# Reading an antibody interface with a helix-turn-helix protein

The target is a helix-turn-helix domain-containing protein from Gammaproteobacteria: MNVRESSLIAYDTLKTADLGRQEKQVLAGVALLIRTGQHTDGWVSRRQIAQLTGLETSTVAARTNSLIAAHRLVESEELTPCPVTGRNVHKVGLPASGGRAAA

The starting binder is an antibody Fv with heavy and light variable domains: VH: QVQLVQSGAEVKKPGSSVKVSCKASGGTFNDYAIGWVRQAPGQGLEWVGSVIVSNGETNYARKFQGRVTITADKSSNIAYMELTSLRFEDTAVYYCARDILFNKPPNVEHGSVIFEVWGQGTTVTVSS VL: QSALTQPPSASGSPGQSVTISCTGTYNDSEYLDFASWYQQHAGKVPKLMIFEDIIRSSGVPDRFSGSKSGNTASLTVSGLQAEDEADYYCSSYDDKVGESVFGGGTKLTVL

A model of the two together, with the target as the first chain:
């Protein structure tokens, strides 16, 4: 199984039927950023998500918080630089099946 | 915002070559992939190939392998598609388009090009 | 085109919902790669509507939505309006041959 097939299978098994429309878009945006290498150790910033999805930064913040509360995203404990703004921020990632902080 | 401006229409004879240009205006494509898509009269869209501008890596549809060369010149913000050994069925509008994804790492595979910004198209007519 | 099958036409009345399918022809992998959808009005350049199966491109109305199940991606247009009449193309990556591919297109007619 190549990296692309592995990413495709992981994404397809993410059930999103219980999520609102904007939550689905945020989750898909995180998955895209990760599978295309636009992350640091599985972590992406809210500004990266906003840039990709066209959603307002405040909307992304609200939806990522909902997804974290629902255990569909995880938030980093470490502050690291956002590639869009340069500011140190908590980032978000997918709940790991290996190699990242537990969800 | 960035616009992609393509070279003008071409009329070519079978067996000749065409080179279509695609220039970024109001922005750059240096950290993106640029793709080429054609559309024959009354037909659908057909992917021709793409280039990752930062490192020059190309991916061509097998149908065009050996006849197409896609290049990009970072200093001029111009991408090119050259198609050789032209046939009547190569008559089409040729579009360039820019991938939505910014700053792809050098060793990421070419697949999943998502064409957000499109050029106006260049009509290439192959007739005797 | 070899890898993706779309119905050649679809139609609906104003206010209805219409779904356009895009099915992969290589079933060995059991899954279609991530899909994008493009709208093309007659005489115009294509416009990106949906990418990564479900993400709406900037400025696309929320009545356009995407989904995927197995090897079939779907574009749904709800609240159908006259300006939705256009050709719609799906696109994906065929990892068996390493190519981006387009479906054959679907002409959507608003009755």
């Amino acid at each position: 199984m190549n990296v692309r097939e592995s990413s495709l299978i992981a994404y397809d098994t993410l059930k999103t039927a219980d999520l609102g429309r904007q939550e689905k878009q945020v989750l898909a945006g995180v998955a895209l950023l990760i599978r295309t290498g636009q992350h640091t150790d599985g972590w992406v910033s809210r500004r990266q998500i906003a840039q990709l999805t066209g959603l307002e930064t405040s909307t992304v913040a609200a939806r990522t918080n909902s997804l974290i509360a629902a255990h569909r995203l995880v938030e980093s404990e470490e502050l690291t630089p956002c590639p869009v703004t340069g500011r140190n921020v908590h980032k978000v990632g997918l709940p790991a099946s290996g190699g990242r902080a537990a969800a | 915002q960035v616009q992609l401006v393509q070279s003008g229409a071409e009329v070519k004879k079978p067996g000749s070559s065409v080179k279509v240009s695609c220039k970024a205006s109001g922005g750059t494509f240096n950290d993106y992939a640029i793709g080429w898509v054609r559309q024959a009269p009354g037909q659908g869209l057909e992917w021709v190939g793409s280039v990752i501008v930062s490192n020059g890596e190309t991916n061509y549809a097998r149908k065009f392998q050996g006849r197409v060369t896609i290049t990009a010149d970072k200093s001029s913000n111009i991408a090119y598609m050259e198609l050789t050994s032209l046939r009547f069925e190569d008559t089409a509008v040729y579009y360039c388009a820019r991938d939505i994804l910014f700053n792809k790492p050098p060793n990421v595979e070419h697949g999943s090009v998502i064409f957000e910004v499109w050029g106006q198209g260049t009509t290439v007519t192959v007739s005797s | 085109q070899s890898a993706l099958t779309q119905p050649p036409s679809a139609s609906g009345s104003p206010g209805q919902s219409v779904t356009i399918s895009c099915t992969g022809t290589y079933n060995d992998s059991e899954y279609l790669d991530f899909a994008s959808w493009y709208q093309q009005h007659a005489g115009k350049v294509p416009k990106l509507m949906i990418f990564e199966d479900i993400i709406r491109s900037s400025g696309v109305p929320d009545r356009f939505s995407g989904s995927k199940s197995g090897n079939t991606a779907s574009l749904t247009v709800s609240g159908l309006q006259a300006e939705d009449e256009a050709d719609y193309y799906c696109s994906s990556y065929d990892d068996k041959v390493g190519e981006s591919v387009f479906g054959g297109g679907t002409k959507l007619t608003v009755l």

Residues are numbered sequentially along each chain, without a standard antibody scheme. Every complex described here is a model, and every binding outcome is a prediction drawn from such models.

The site is largely helical. At the start, light CDR-L2 and the adjacent framework residue F51 cover target K24, A28, L32, L52 and T53, with a salt bridge between light E52 and target R35. Light CDR-L1 reaches target R4, L8 and Y11, while heavy CDR-H3 rests against target L32, T36 and G37. Each variant is built on the current lead, the best design so far, and compared with it.

## CDR-H3 and the light chain loops

What does heavy K104→G, in CDR-H3, do to the starting design? It is predicted to weaken binding, and the starting design remains the current lead. The lysine has no consistent target contact, yet with glycine the binder cannot be placed reliably. The contacts do not explain this result.

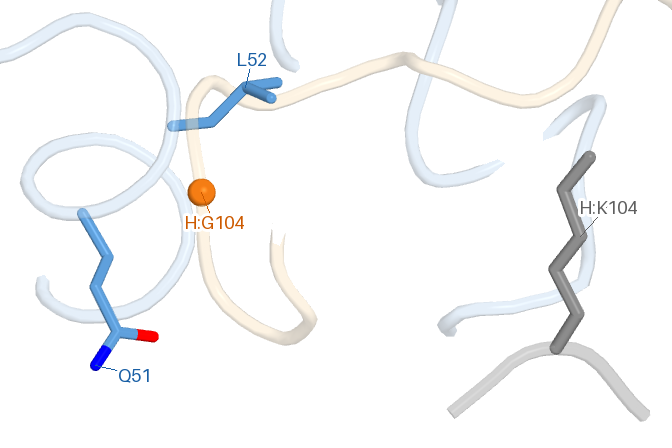
Heavy K104→G is overlaid on the earlier pose near target Q51 and L52, with the old side chain gray, the new residue orange and the target residues blue. Throughout, dashed lines are the polar contacts of just the one model drawn; only those that persist from model to model count as bonds in the text.

How do light I54→V in CDR-L2 and light Y93→N in CDR-L3 fare together? This variant is a far better predicted binder and becomes the current lead. Light I54 lies against target K24 and A28, whereas valine, one carbon smaller, sits against target Q25 and makes a backbone hydrogen bond to it. Light Y93 has no lasting contact, and its replacement only grazes target R4.

Light R56 also stops pressing against target R21, which may ease repulsion between positive charges. A better seating of CDR-L2 is plausible, but neither swap can be credited alone.

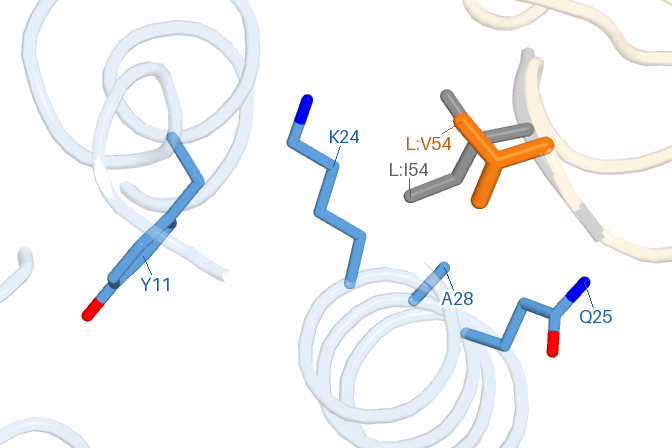
Light I54→V is shown with target Y11, K24, Q25 and A28.

With those swaps in place, what follows from heavy K104→G? The variant ranks far lower and is dropped. The lysine now brushes target T36 and Q38, and the glycine version has no dependable binding position. Such faint contacts hardly account for so large a loss, so the lysine may also influence the loop's shape.

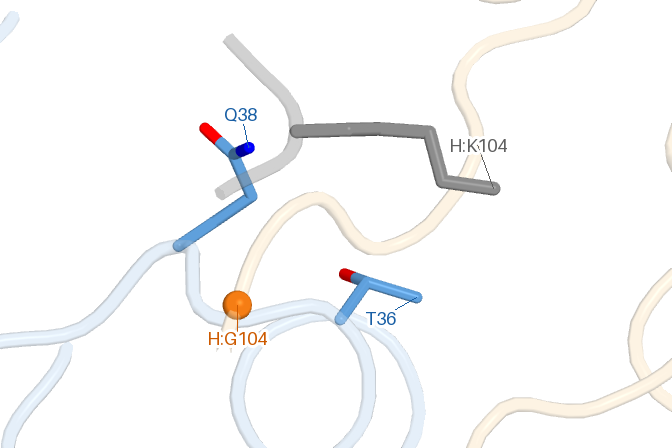
Heavy K104→G is overlaid on the earlier pose beside target T36 and Q38.

## Around CDR-L2 and the helical face

Where does light V54→L rank? It ranks lower, so valine stays. Leucine spreads across target K24, Q25 and A28, and the backbone hydrogen bond moves from target Q25 to R21. Light Y31 also gains contact with target D12. Touching more of the target does not ensure a better fit: the compact valine may let the backbone sit more favorably beside target Q25.

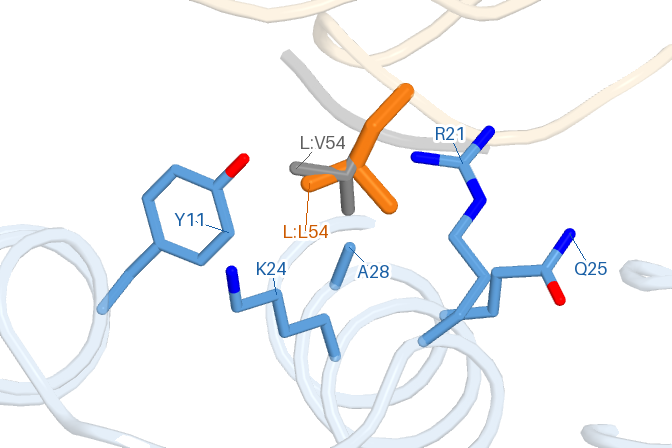
Light V54→L is shown among target Y11, R21, K24, Q25 and A28.

What happens when light E52→F in CDR-L2 accompanies light D95→L in CDR-L3? The pair is predicted to impair binding severely and is not kept. In the current lead, light E52 lies against target A28 and L32 and forms a salt bridge with target R35, while light D95 forms one with target R4.

The variant binds in a different pose. Its phenylalanine meets target L14 and A28 and makes a backbone hydrogen bond to target Q25, while its leucine finds no stable partner. Losing the charge pairing is a likely cost, though the share of each swap is unknown.

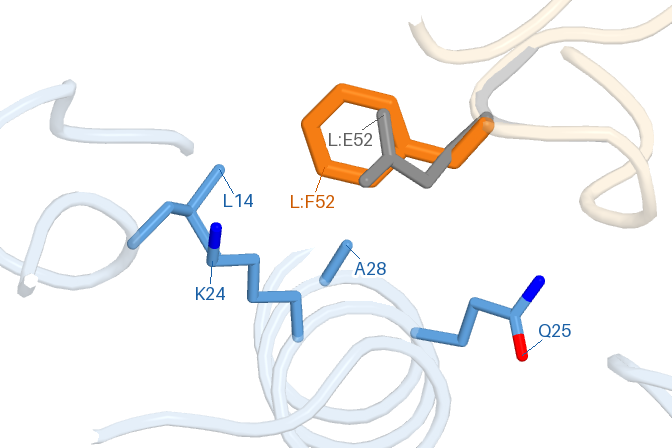
Light E52→F is shown near target L14, K24, Q25 and A28, with the old binder overlaid on the new pose.

How does CDR-L2 respond to light I55→R? The result is a much poorer predicted binder, and isoleucine is retained. Light I55 nestles against target A28 and T53, but with arginine no convincing pose emerges. A long, charged side chain probably fits badly against this small, mostly nonpolar patch.

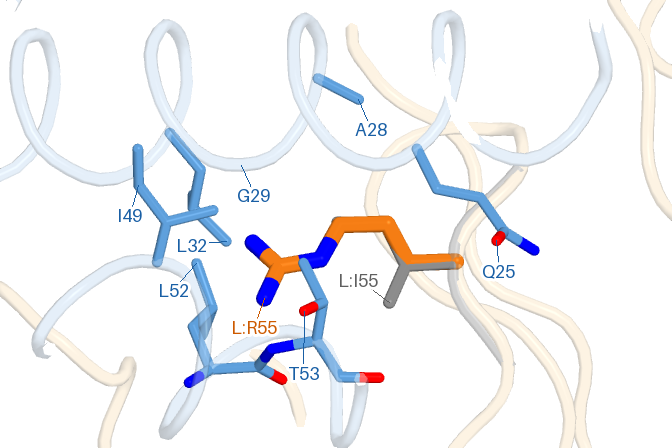
Light I55→R is overlaid on the earlier pose among target Q25, A28, L32, L52 and T53.

## Along CDR-H3

What is the effect of heavy G111→Y? It is predicted to improve binding, and the variant becomes the current lead. Neither residue makes sustained contact with the target. The pose shifts, and heavy N103 loses its backbone hydrogen bond to target Q38, so the contacts offer no explanation for the gain. Tyrosine allows fewer backbone shapes than glycine and might steady the loop.

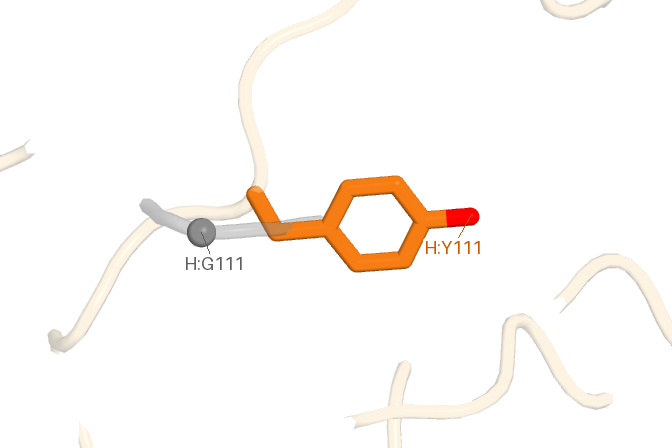
Heavy G111→Y is shown with no target residue near enough to draw.

How does this new lead take heavy K104→G together with heavy P106→G? The combination is predicted to be very harmful, and neither swap is carried forward. Beforehand, heavy K104 leans on target G37 and heavy P106 has no regular contact. Afterward, the binder's placement is uncertain. Lost lysine contact and added flexibility could both contribute, but the proline's part is not isolated.

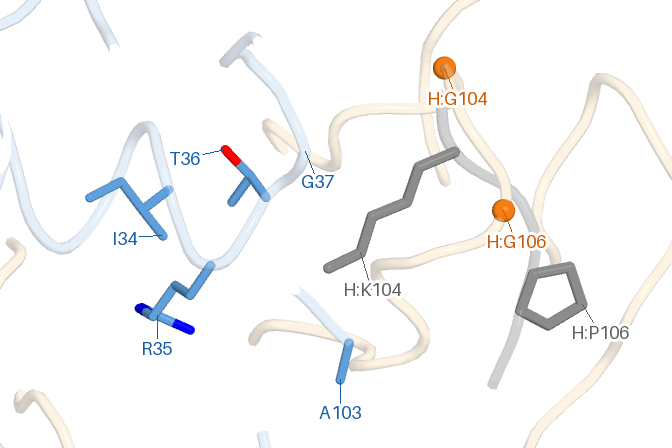
Heavy K104→G and P106→G are overlaid on the earlier pose near target I34, R35, T36 and G37.

What about heavy K104→L? This swap is predicted to weaken binding greatly, leaving the current lead unchanged. The lysine's contact with target G37 gives way to a complex with no reliable arrangement. Leucine has bulk and lacks glycine's flexibility, which suggests that the position needs something more particular to lysine, such as its reach or charge.

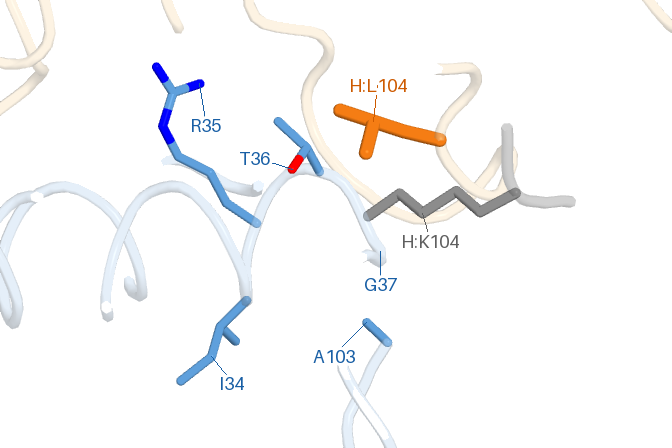
Heavy K104→L is overlaid on the earlier pose near target I34, R35, T36 and G37.

What comes of heavy P105→T, one residue along? The variant ranks much lower, so proline stays. In the current lead the proline has no persistent target contact, while threonine just skims target G37 in a shifted pose. Proline's ring restricts the backbone, and its value here may lie in positioning its neighbors.

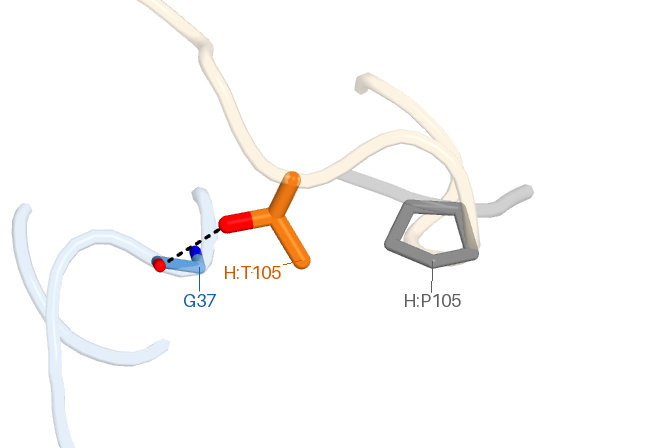
Heavy P105→T is shown beside target G37, with the old binder overlaid on the new pose.

## CDR-L1, CDR-L2 and the CDR-H3 edge

How does light D33→L in CDR-L1 perform alongside light V54→L? Together they make a poorer predicted binder and are set aside. Light position 33 has no steady partner before or after. At light position 54, valine touches target K24 and Q25; leucine adds target Y11 and A28 but loses the backbone hydrogen bond to Q25 as the pose shifts. This echoes the earlier leucine variant, although light D33→L may also contribute.

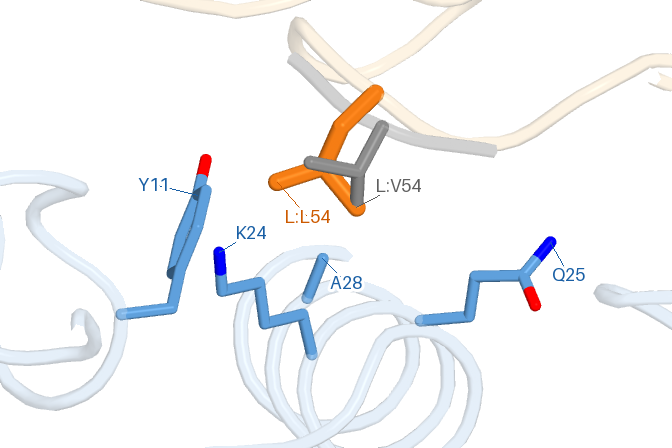
Light V54→L is shown with target Y11, K24, Q25 and A28.

What does heavy K104→G do alone, now that heavy Y111 is present? It is predicted to impair binding sharply, and lysine is kept. This time a pose is obtained, but it is shifted, with glycine only brushing target T36 and G37 where lysine rests against G37. The swap is therefore costly even with heavy P106 intact.

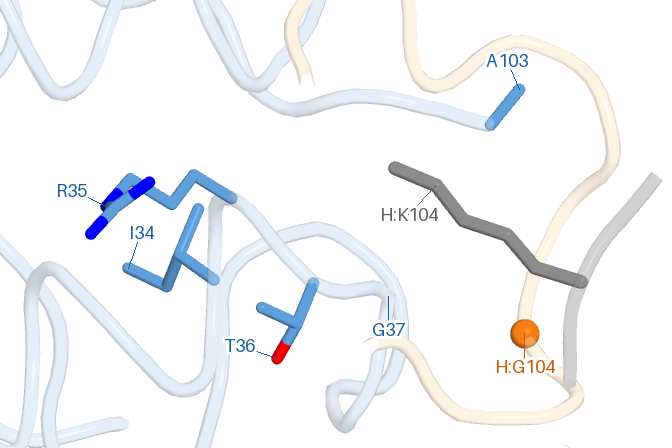
Heavy K104→G is shown near target I34, R35, T36 and G37.

How does light F34→P in CDR-L1 turn out? It is predicted to strengthen binding and joins the current lead. Phenylalanine lies against target I9 and R35, whereas proline scarcely reaches R35, so local contact does not explain the gain. The pose shifts, however, and in the new lead heavy K104 hydrogen-bonds with target Q38 and H39. The smaller, more rigid residue may let the whole binder settle differently.

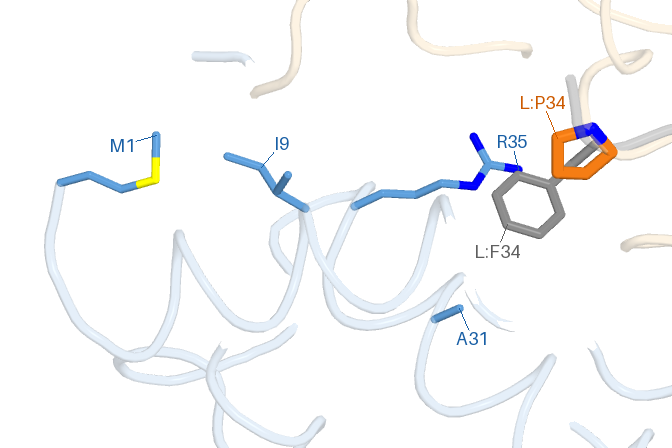
Light F34→P is shown with target M1, I9, A31 and R35.

In this pose, what is the result of heavy K104→E? The charge reversal is predicted to be highly harmful and is discarded. Heavy K104 lies along target Q38, makes a backbone hydrogen bond to it, and also bonds to the backbone of target H39. With glutamate, no trustworthy pose is found. Lysine's side chain can donate hydrogen bonds and charged glutamate's cannot, which may be part of the reason.

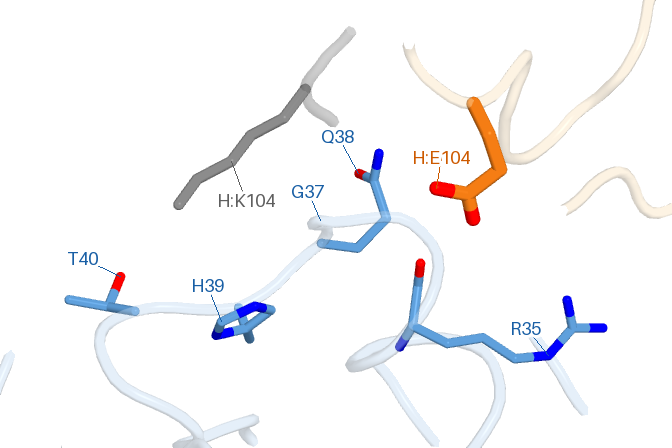
Heavy K104→E is overlaid on the earlier pose beside target R35, G37, Q38, H39 and T40.

And how does heavy K104→L compare with the same lead? It ranks far lower, and lysine stays. The bonds to target Q38 and H39 give way to an unresolved binding position. Leucine offers hydrocarbon surface but lacks the long reach and charged tip that this position appears to favor.

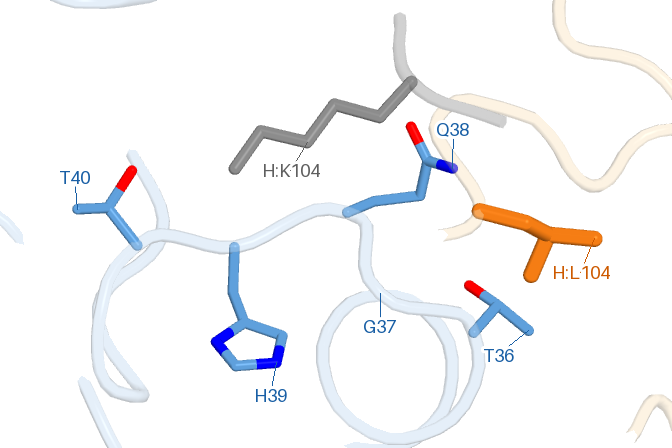
Heavy K104→L is overlaid on the earlier pose beside target T36, G37, Q38, H39 and T40.

## The whole interface

The best design overall carries heavy G111→Y with light F34→P, I54→V and Y93→N, and is a far better predicted binder than the start. Its sequence is: VH: QVQLVQSGAEVKKPGSSVKVSCKASGGTFNDYAIGWVRQAPGQGLEWVGSVIVSNGETNYARKFQGRVTITADKSSNIAYMELTSLRFEDTAVYYCARDILFNKPPNVEHYSVIFEVWGQGTTVTVSS VL: QSALTQPPSASGSPGQSVTISCTGTYNDSEYLDPASWYQQHAGKVPKLMIFEDVIRSSGVPDRFSGSKSGNTASLTVSGLQAEDEADYYCSSNDDKVGESVFGGGTKLTVL

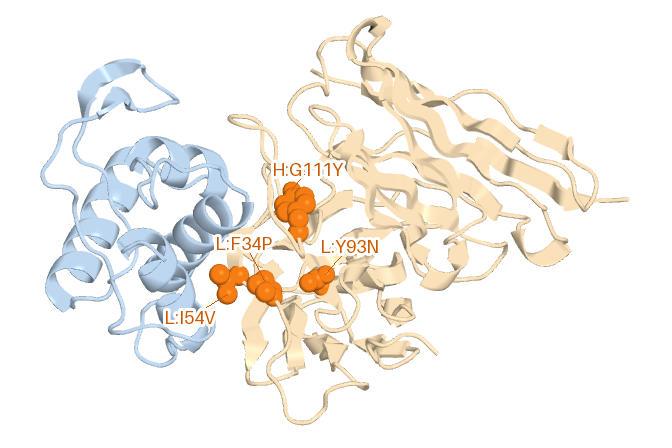
The final complex shows the target in pale blue and the binder in pale orange, with side chains that differ from the start as orange spheres.

The final interface is modeled with confidence. On the target's helices, the predictions favor nonpolar side chains: light F51 against target L32 and L52, light I55 against target Q25, A28 and T53, and a compact valine at light 54, with its backbone bonded to target Q25. An acidic light E52 complements target R35. Heavy L101, F102 and I114 add contact with target T36, Q51 and L32 respectively, though no swap tests them or light F51.

At the target loop around Q38 and H39, the predictions favor lysine at heavy 104. They also favor heavy P105, heavy Y111 and light P34, which make little or no direct contact and may act through loop shape.

They disfavor glycine, leucine or glutamate at heavy 104, threonine at heavy 105, leucine at light 54, arginine at light 55, and the joint replacement of light E52 and D95 with nonpolar residues.